Mutating a nanobody against the Paenibacillus UPF0342 protein ERIC2_c34560

Target, ERIC2_c34560: MNVHDKAHELARAIQESQEFREYKRCKEETDADPDTKRMLSDFRQRQFELQTKMFSGEEMNQEEADKIEKLYEVLNMNPAISRYFAAEQGFTVLMDDIQRITFGPVEELIRDSKAADEQ

Starting nanobody: EVQLVESGGGLVQPGGSLRLSCAASGFTSFFFSNIGWVRRAPGKGEELVAYINPSEGYTDYADSVKGRFTISADISKNTAYLQMNSLRVEDTAVYYCAKSRNAFSPRLVHWGQGTLVTVSS

The predicted pose of the binder on its target:
Amino acid sequence: MNVHDKAHELARAIQESQEFREYKRCKEETDADPDTKRMLSDFRQRQFELQTKMFSGEEMNQEEADKIEKLYEVLNMNPAISRYFAAEQGFTVLMDDIQRITFGPVEELIRDSKAADEQ
Amino acid sequence: EVQLVESGGGLVQPGGSLRLSCAASGFTSFFFSNIGWVRRAPGKGEELVAYINPSEGYTDYADSVKGRFTISADISKNTAYLQMNSLRVEDTAVYYCAKSRNAFSPRLVHWGQGTLVTVSS
């Protein structure tokens, strides 16, 4: 059994997954629409600006958080952006699961070592 | 638990260049995060100098470093970089890598230990 061969098989399986295909479709759709792409870029710019203000002052913590949440809600009213956000989240969950599975043996080894020490 | 480890700091002359690296340890991915470089100069507060969302390729910079600094991410290495060119004495600071919990949360909540950059003749 070759670990690298199995890793390449996993990469192909990821590319063929519904999560990856949906993420890719939504990303291509939003990248191709200038208005949608501008709205996402504006959202990221606002995140940057608000984060910068957090370092400059103390008074903005609750009010600034409300502004970002409101902007996120407005973006989710756009059907293409909403689908993109959902697809990104779905693909993130898949990749988190894969990470958990692949690191499982190391986590178990560390856990077993701690249990032996407590005896 | 997420740990970020910065490297690449050092002593450099004005006009010089450095590249800082930030590697994530543990079970995290930079792809689904917002990543920033924050510096703290002696006697000054914190400044967010560079920001990237790797999944969308969005980058932004503080006015003080625009045109001189470039942030990037190599997803396959789970590493973010800050290329610093045309360095000035006022760029002297401890530089911290920071990341958000996910791409939807802008707040940078995971921080590295920092790496010292000294720009001096």

All structures and outcomes here were computed, and none was confirmed by experiment. Residues are numbered sequentially along each chain, without an antibody numbering scheme.

The site lay on the target's helices. The nanobody's CDR1 set phenylalanines against target residues including Tyr23, Phe91 and Gln99, while CDR2 gathered around target Arg44. CDR3 reached target Gln47, Gln51, Tyr72 and Phe85, and framework residues covered target Phe48 and Phe55. Each mutant was made from, and compared with, the best design so far, called the parent.

1. In a word, the prediction for N34L was worse, and by a wide margin. In the parent, Asn34 of CDR1 only grazed target Arg44 and Gln47. The mutant could not be placed reliably on the target, so its contacts are unknown. Leucine is bulkier than asparagine and its side chain cannot form hydrogen bonds, which may suit these polar neighbours poorly. Asn34 stayed.

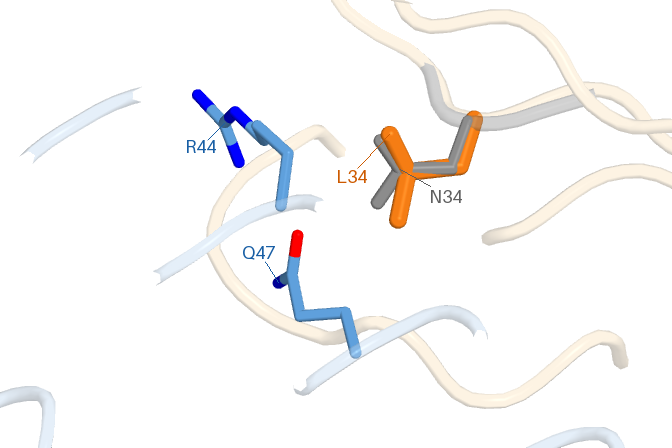
N34L laid onto the parent's pose, with the old side chain in gray, the new one in orange, and target Arg44 and Gln47 in blue. Each close-up shows one of several predicted models, with close polar atoms joined by dashes; the text follows the consensus of the predictions, so the two can differ.

2. The complex bearing R107K was predicted to be about as tight as the parent's. Arg107 of CDR3 had rested against target Met54, whereas lysine only brushed Met54 and Gln51. Both side chains are long and positive, and the closer fit of arginine apparently counted for little. The parent was unchanged.

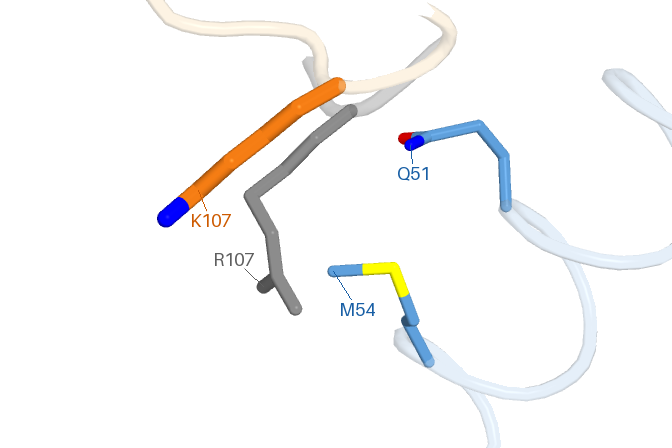
R107K beside target Gln51 and Met54.

3. Binding was modelled for F27Y, which neither helped nor hurt appreciably. Phe27 of CDR1 had lain against target Gln99, Phe103 and Glu107, with a backbone hydrogen bond to Gln99. Tyrosine lost that bond and the Phe103 contact but formed a hydrogen bond to Glu107. The gain and losses may have cancelled, and Phe27 was retained.

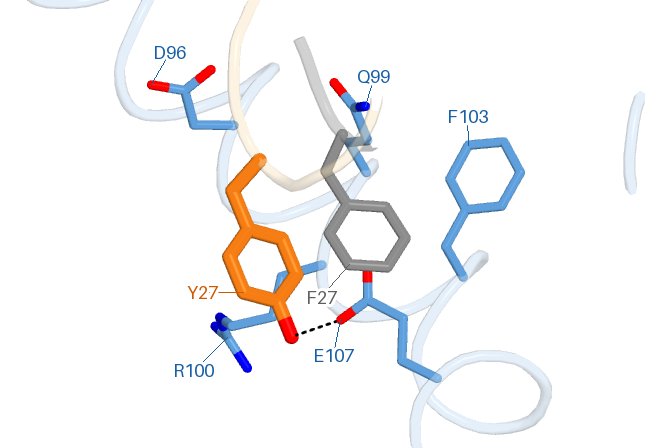
F27Y among target residues including Gln99, Phe103 and Glu107.

4. When Y58N was introduced, the prediction was much looser binding. Tyr58 of CDR2 had packed against target Arg44 and Gln45, and the mutant had no dependable pose. An aromatic ring offers a broad surface for such long side chains to lie on, which the small amide of asparagine probably could not replace. The mutation was dropped.

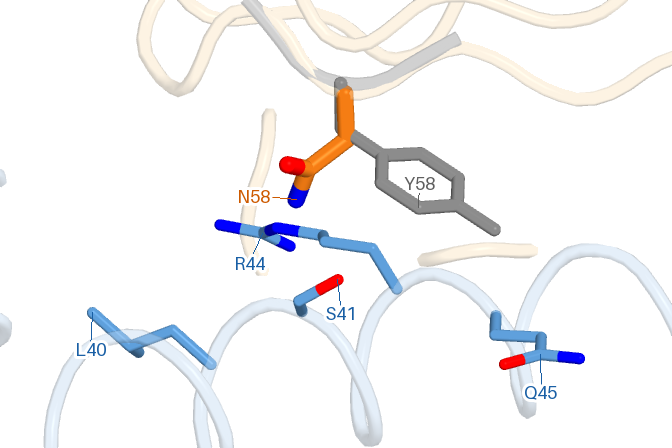
Y58N laid onto the parent's pose, near target Leu40, Ser41, Arg44 and Gln45.

5. The computed verdict on F32S/E56A was, in short, far worse. Binder Phe32 had contacted target Glu88, Phe91 and Thr92, and binder Glu56 had formed a salt bridge with target Arg44. The pair thus removed a ring from CDR1 and a charge from CDR2, and no convincing complex emerged. Either loss could have been responsible, and neither mutation was kept.

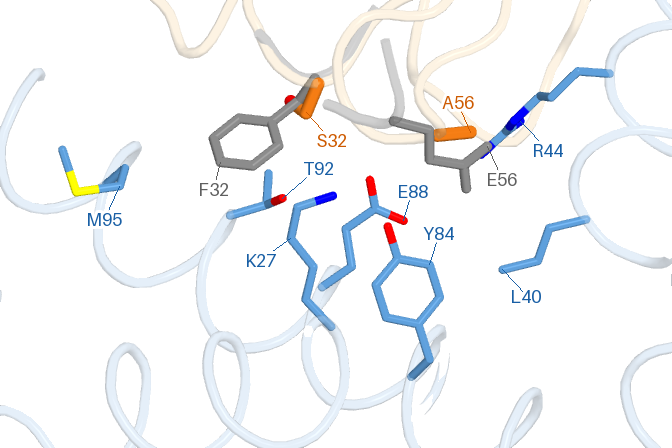
F32S/E56A laid onto the parent's pose, with target residues including Arg44, Tyr84, Glu88 and Thr92.

6. The complex with F27G/S105Q was predicted to be looser than the parent's. Glycine removed the ring that had met target Gln99, Phe103 and Glu107, while glutamine enlarged a CDR3 residue that had only skimmed target Gln47. Lost packing, a floppier CDR1 or crowding in CDR3 could each have contributed, but the mutant's placement was too uncertain to tell. Both mutations were discarded.

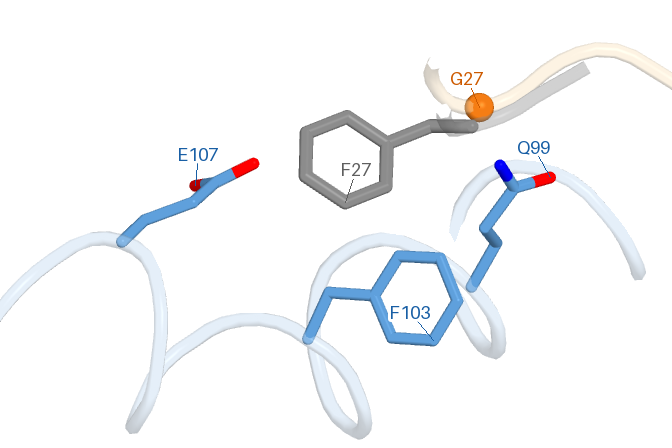
F27G laid onto the parent's pose, beside target Gln99, Phe103 and Glu107.

7. Binding was computed for R101E, and the mutation helped. Neither arginine nor glutamate at this CDR3 position made a lasting contact with the target. Elsewhere, binder Thr28 gained packing on target Met95 and a hydrogen bond to Asp96. Binder Phe27 lost its backbone bond to target Gln99, and binder Glu56 its packing on target Arg44. The benefit was presumably indirect, perhaps through loop shape or overall charge, although the contacts do not settle this. The mutant became the parent.

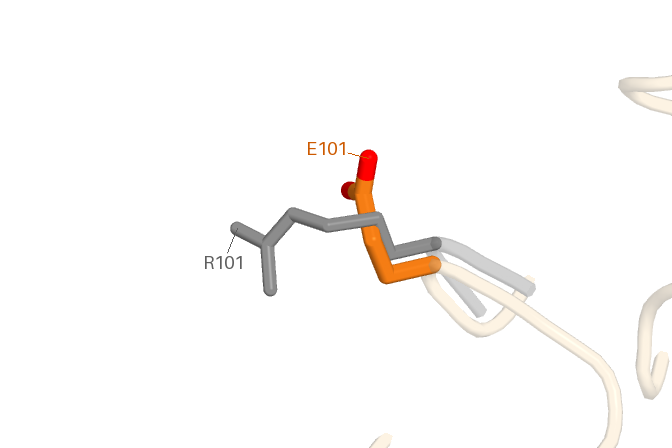
R101E, with no target residue close enough to be drawn.

8. Introducing F32Y gave far looser predicted binding. In the parent, Phe32 sat among target Tyr23, Glu88, Phe91 and Thr92, and with tyrosine the nanobody found no reliable pose. The only addition was a hydroxyl, which suggests that this partly aromatic pocket lacked either the room or a hydrogen-bond partner for it. The same substitution had been tolerated at binder position 27, so the surroundings of a ring evidently mattered. Phe32 stayed.

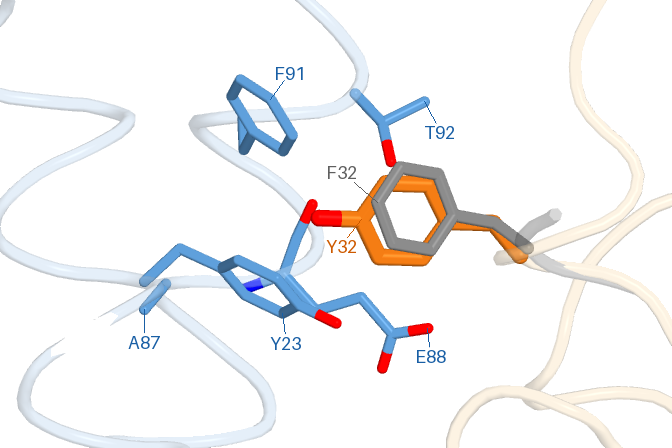
F32Y laid onto the parent's pose, among target Tyr23, Ala87, Glu88, Phe91 and Thr92.

9. One word summed up the prediction for N53L/F104L: better. In CDR2, Leu53 lay against target Arg44 as asparagine had, possibly making a better match for the hydrocarbon stretch of that side chain. In CDR3, Phe104 had packed on target Tyr72, Phe85 and Gln89 and made a backbone hydrogen bond to Gln47, whereas Leu104 only grazed Tyr72 and Gln89. Among other shifts, binder Phe27 regained its backbone bond to target Gln99, and binder Tyr58 bonded to the backbone of target Gln45. The thinner contacts at position 104 do not explain a gain, and neither mutation was tested alone. Both were carried forward.

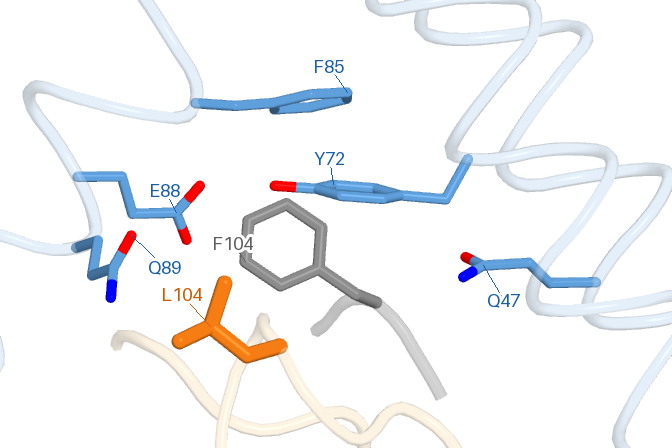
F104L with target Gln47, Tyr72, Phe85, Glu88 and Gln89.

10. The complex bearing A103S was predicted to be tighter than the parent's. Ala103 of CDR3 had made only glancing contact with target Glu88. Serine formed a hydrogen bond to that glutamate, along with backbone hydrogen bonds to target Arg44 and Gln47. Here an added hydroxyl had an acceptor within reach, and it probably helped seat the loop while adding little bulk. Ser103 joined the parent.

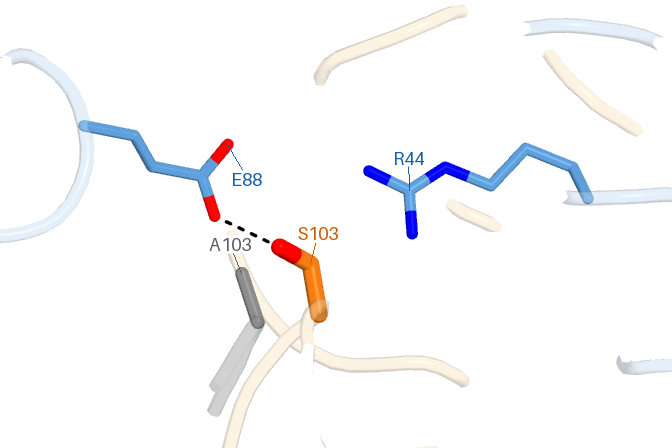
A103S beside target Arg44 and Glu88.

11. Binding was evaluated for P106T, which improved it in the model. Pro106 of CDR3 had touched target Gln47 and Ile68, with a backbone hydrogen bond to Gln51, while threonine packed on Gln47 and Leu50. Contacts shifted in CDR1 too: Phe27 traded its packing on target Gln99 for Phe91 and Met95, and binder Thr28 gained target Thr92. Binder Tyr58 lost its bond to target Gln45. Releasing proline's backbone constraint may have let the whole nanobody settle differently. This mutant became the parent.

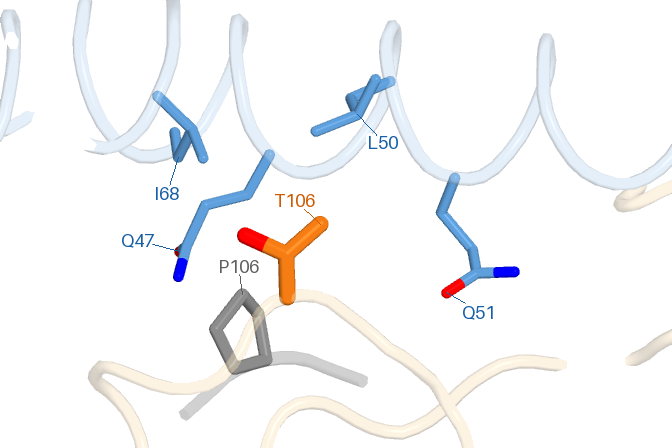
P106T with target Gln47, Leu50, Gln51 and Ile68.

12. With E56K introduced, the model showed much looser binding. In this parent, Glu56 formed a salt bridge with target Arg44, packed on Leu40 and Tyr84, and hydrogen-bonded to Tyr84, although it also lay near the like charge of target Glu88. The mutant could not be positioned with confidence. Placing a positive charge beside Arg44 probably cost far more than any relief near Glu88 returned. Glu56 was retained.

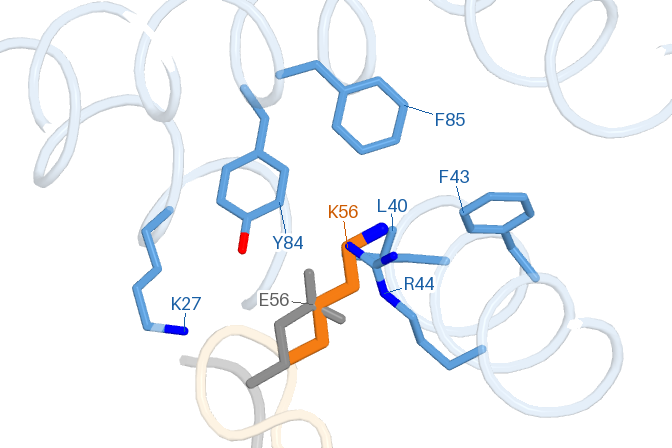
E56K laid onto the parent's pose, with target residues including Lys27, Leu40, Arg44 and Tyr84.

13. In a word, G26I/T106S was predicted to be neutral. Gly26 of CDR1 had just reached target Gln99, and isoleucine made only light contact with Asp96 and Gln99. Binder Ser106 still met target Gln47 but no longer Leu50. Nearby, binder Ser25 gained a backbone hydrogen bond to target Gln99 and binder Asn34 bonded to target Gln47, while binder Phe27 left target Phe91. The Leu50 contact may be dispensable, unless the other changes masked its loss. The parent stood.

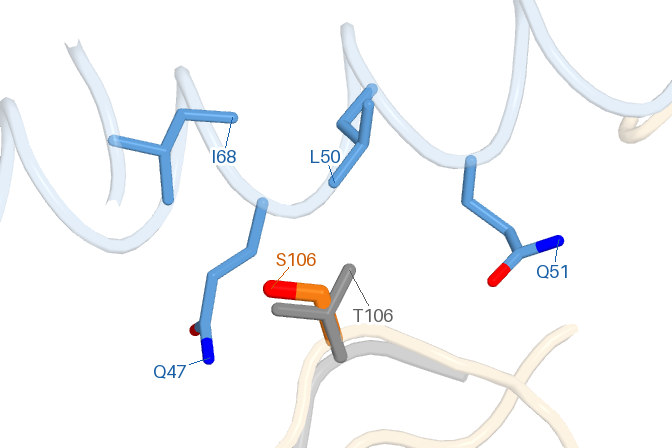
T106S with target Gln47, Leu50, Gln51 and Ile68.

14. The complex formed with Y58N/R107Q was computed to be looser than the parent's. Binder Asn58 still touched target Arg44 but lost tyrosine's contact with Gln45. Binder Gln107 rested on target Met54 just as arginine had. Because Y58N alone had fared badly in an earlier parent, the missing ring is the likelier cause, though R107Q was never isolated. Neither mutation was kept.

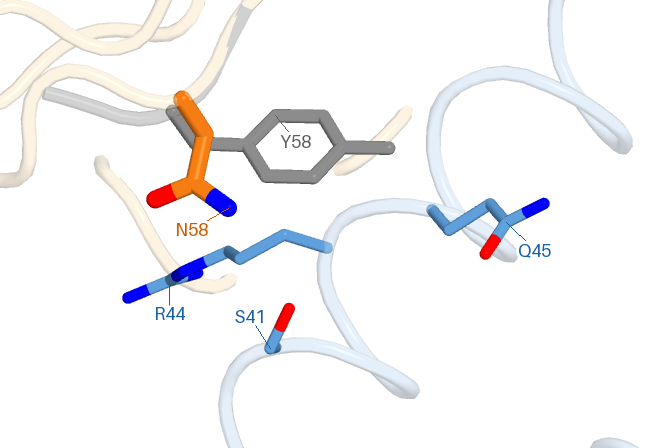
Y58N beside target Ser41, Arg44 and Gln45.

15. Binding was modelled for E56D, and the mutation hurt it. Aspartate preserved the salt bridge with target Arg44 but lost the packing on Leu40 and Tyr84 and the hydrogen bond to Tyr84. A new contact between binder Phe32 and target Thr92 did not make up the difference. Negative charge alone therefore seemed insufficient, with glutamate's extra methylene probably supplying the necessary reach. Glu56 stayed.

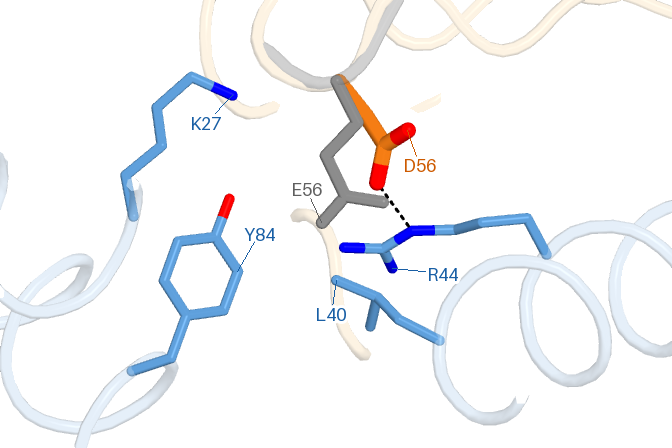
E56D with target Lys27, Leu40, Arg44 and Tyr84.

16. When T28Y was introduced, predicted binding loosened. Thr28 of CDR1 had fitted against target Thr92, Met95 and Asp96, with a hydrogen bond to Asp96, and tyrosine kept only Met95. Binder Phe27 also came away from target Phe91 and Met95, and binder Glu56 from target Leu40. The large ring may have held CDR1 off the helix, where threonine offered a hydroxyl close to the backbone. The mutation was dropped.

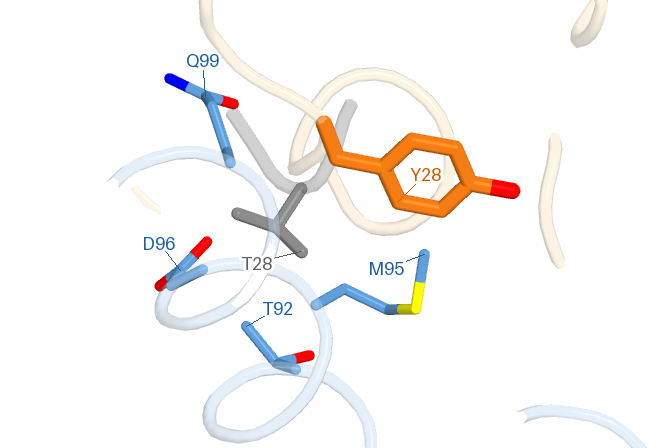
T28Y with target Thr92, Met95, Asp96 and Gln99.

17. Summed up briefly, the prediction for Y58E was far worse. Glutamate replaced tyrosine's packing on target Arg44 and Gln45 with a salt bridge to Arg44, plus packing and a hydrogen bond at Ser41. Meanwhile, binder Glu56 lost its own bridge to Arg44 and its packing on target Leu40 and Tyr84, pairing instead with target Lys27 near the like charge of target Asp31. The two glutamates may have competed for the arginine, so that the new salt bridge cost both the ring and an established network. Tyr58 was retained.

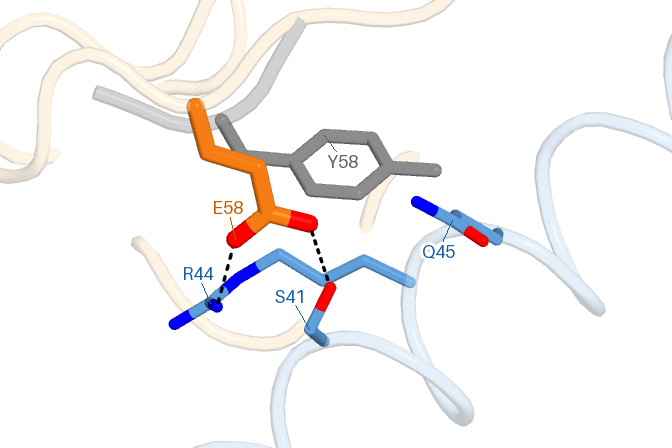
Y58E beside target Ser41, Arg44 and Gln45.

The best design overall carried N53L/R101E/A103S/F104L/P106T. It was predicted to bind far better than the starting nanobody, and its interface was modelled with confidence.

Final nanobody: EVQLVESGGGLVQPGGSLRLSCAASGFTSFFFSNIGWVRRAPGKGEELVAYILPSEGYTDYADSVKGRFTISADISKNTAYLQMNSLRVEDTAVYYCAKSENSLSTRLVHWGQGTLVTVSS

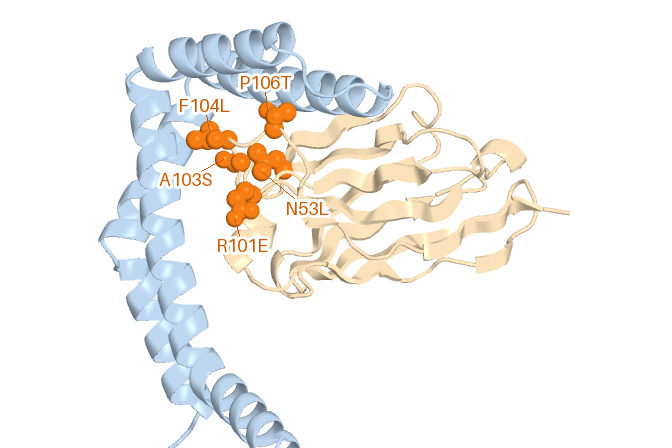
The whole final complex, with the target in pale blue, the nanobody in pale orange, and side chains that differ from the start as orange spheres.

Against this target, the predictions favor a CDR2 that surrounds target Arg44 with complementary side chains: glutamate at binder position 56 for charge and reach, and tyrosine at 58 for its broad ring. Binder Leu53 also lay against this arginine and was favored together with Leu104, which in the final model packed on target Phe43, Tyr72 and Phe85. In CDR3, the predictions favor serine at 103 to bond with target Glu88, a small hydroxyl-bearing residue such as threonine over proline at 106, and glutamate over arginine at 101, despite its lack of steady contact.

In CDR1, they favor phenylalanine at 32, a compact threonine at 28 facing target Asp96, and probably an aromatic ring at 27. Binder Val38, Glu46, Leu48 and Trp111 covered target Phe55 in both the starting and final designs, but were never varied. The changes the predictions argue against are a leucine at binder position 34, a tyrosine at 28 or 32, a shortened or positive side chain at 56, and trading the ring at 58 for a smaller polar or acidic residue, even one that makes a salt bridge.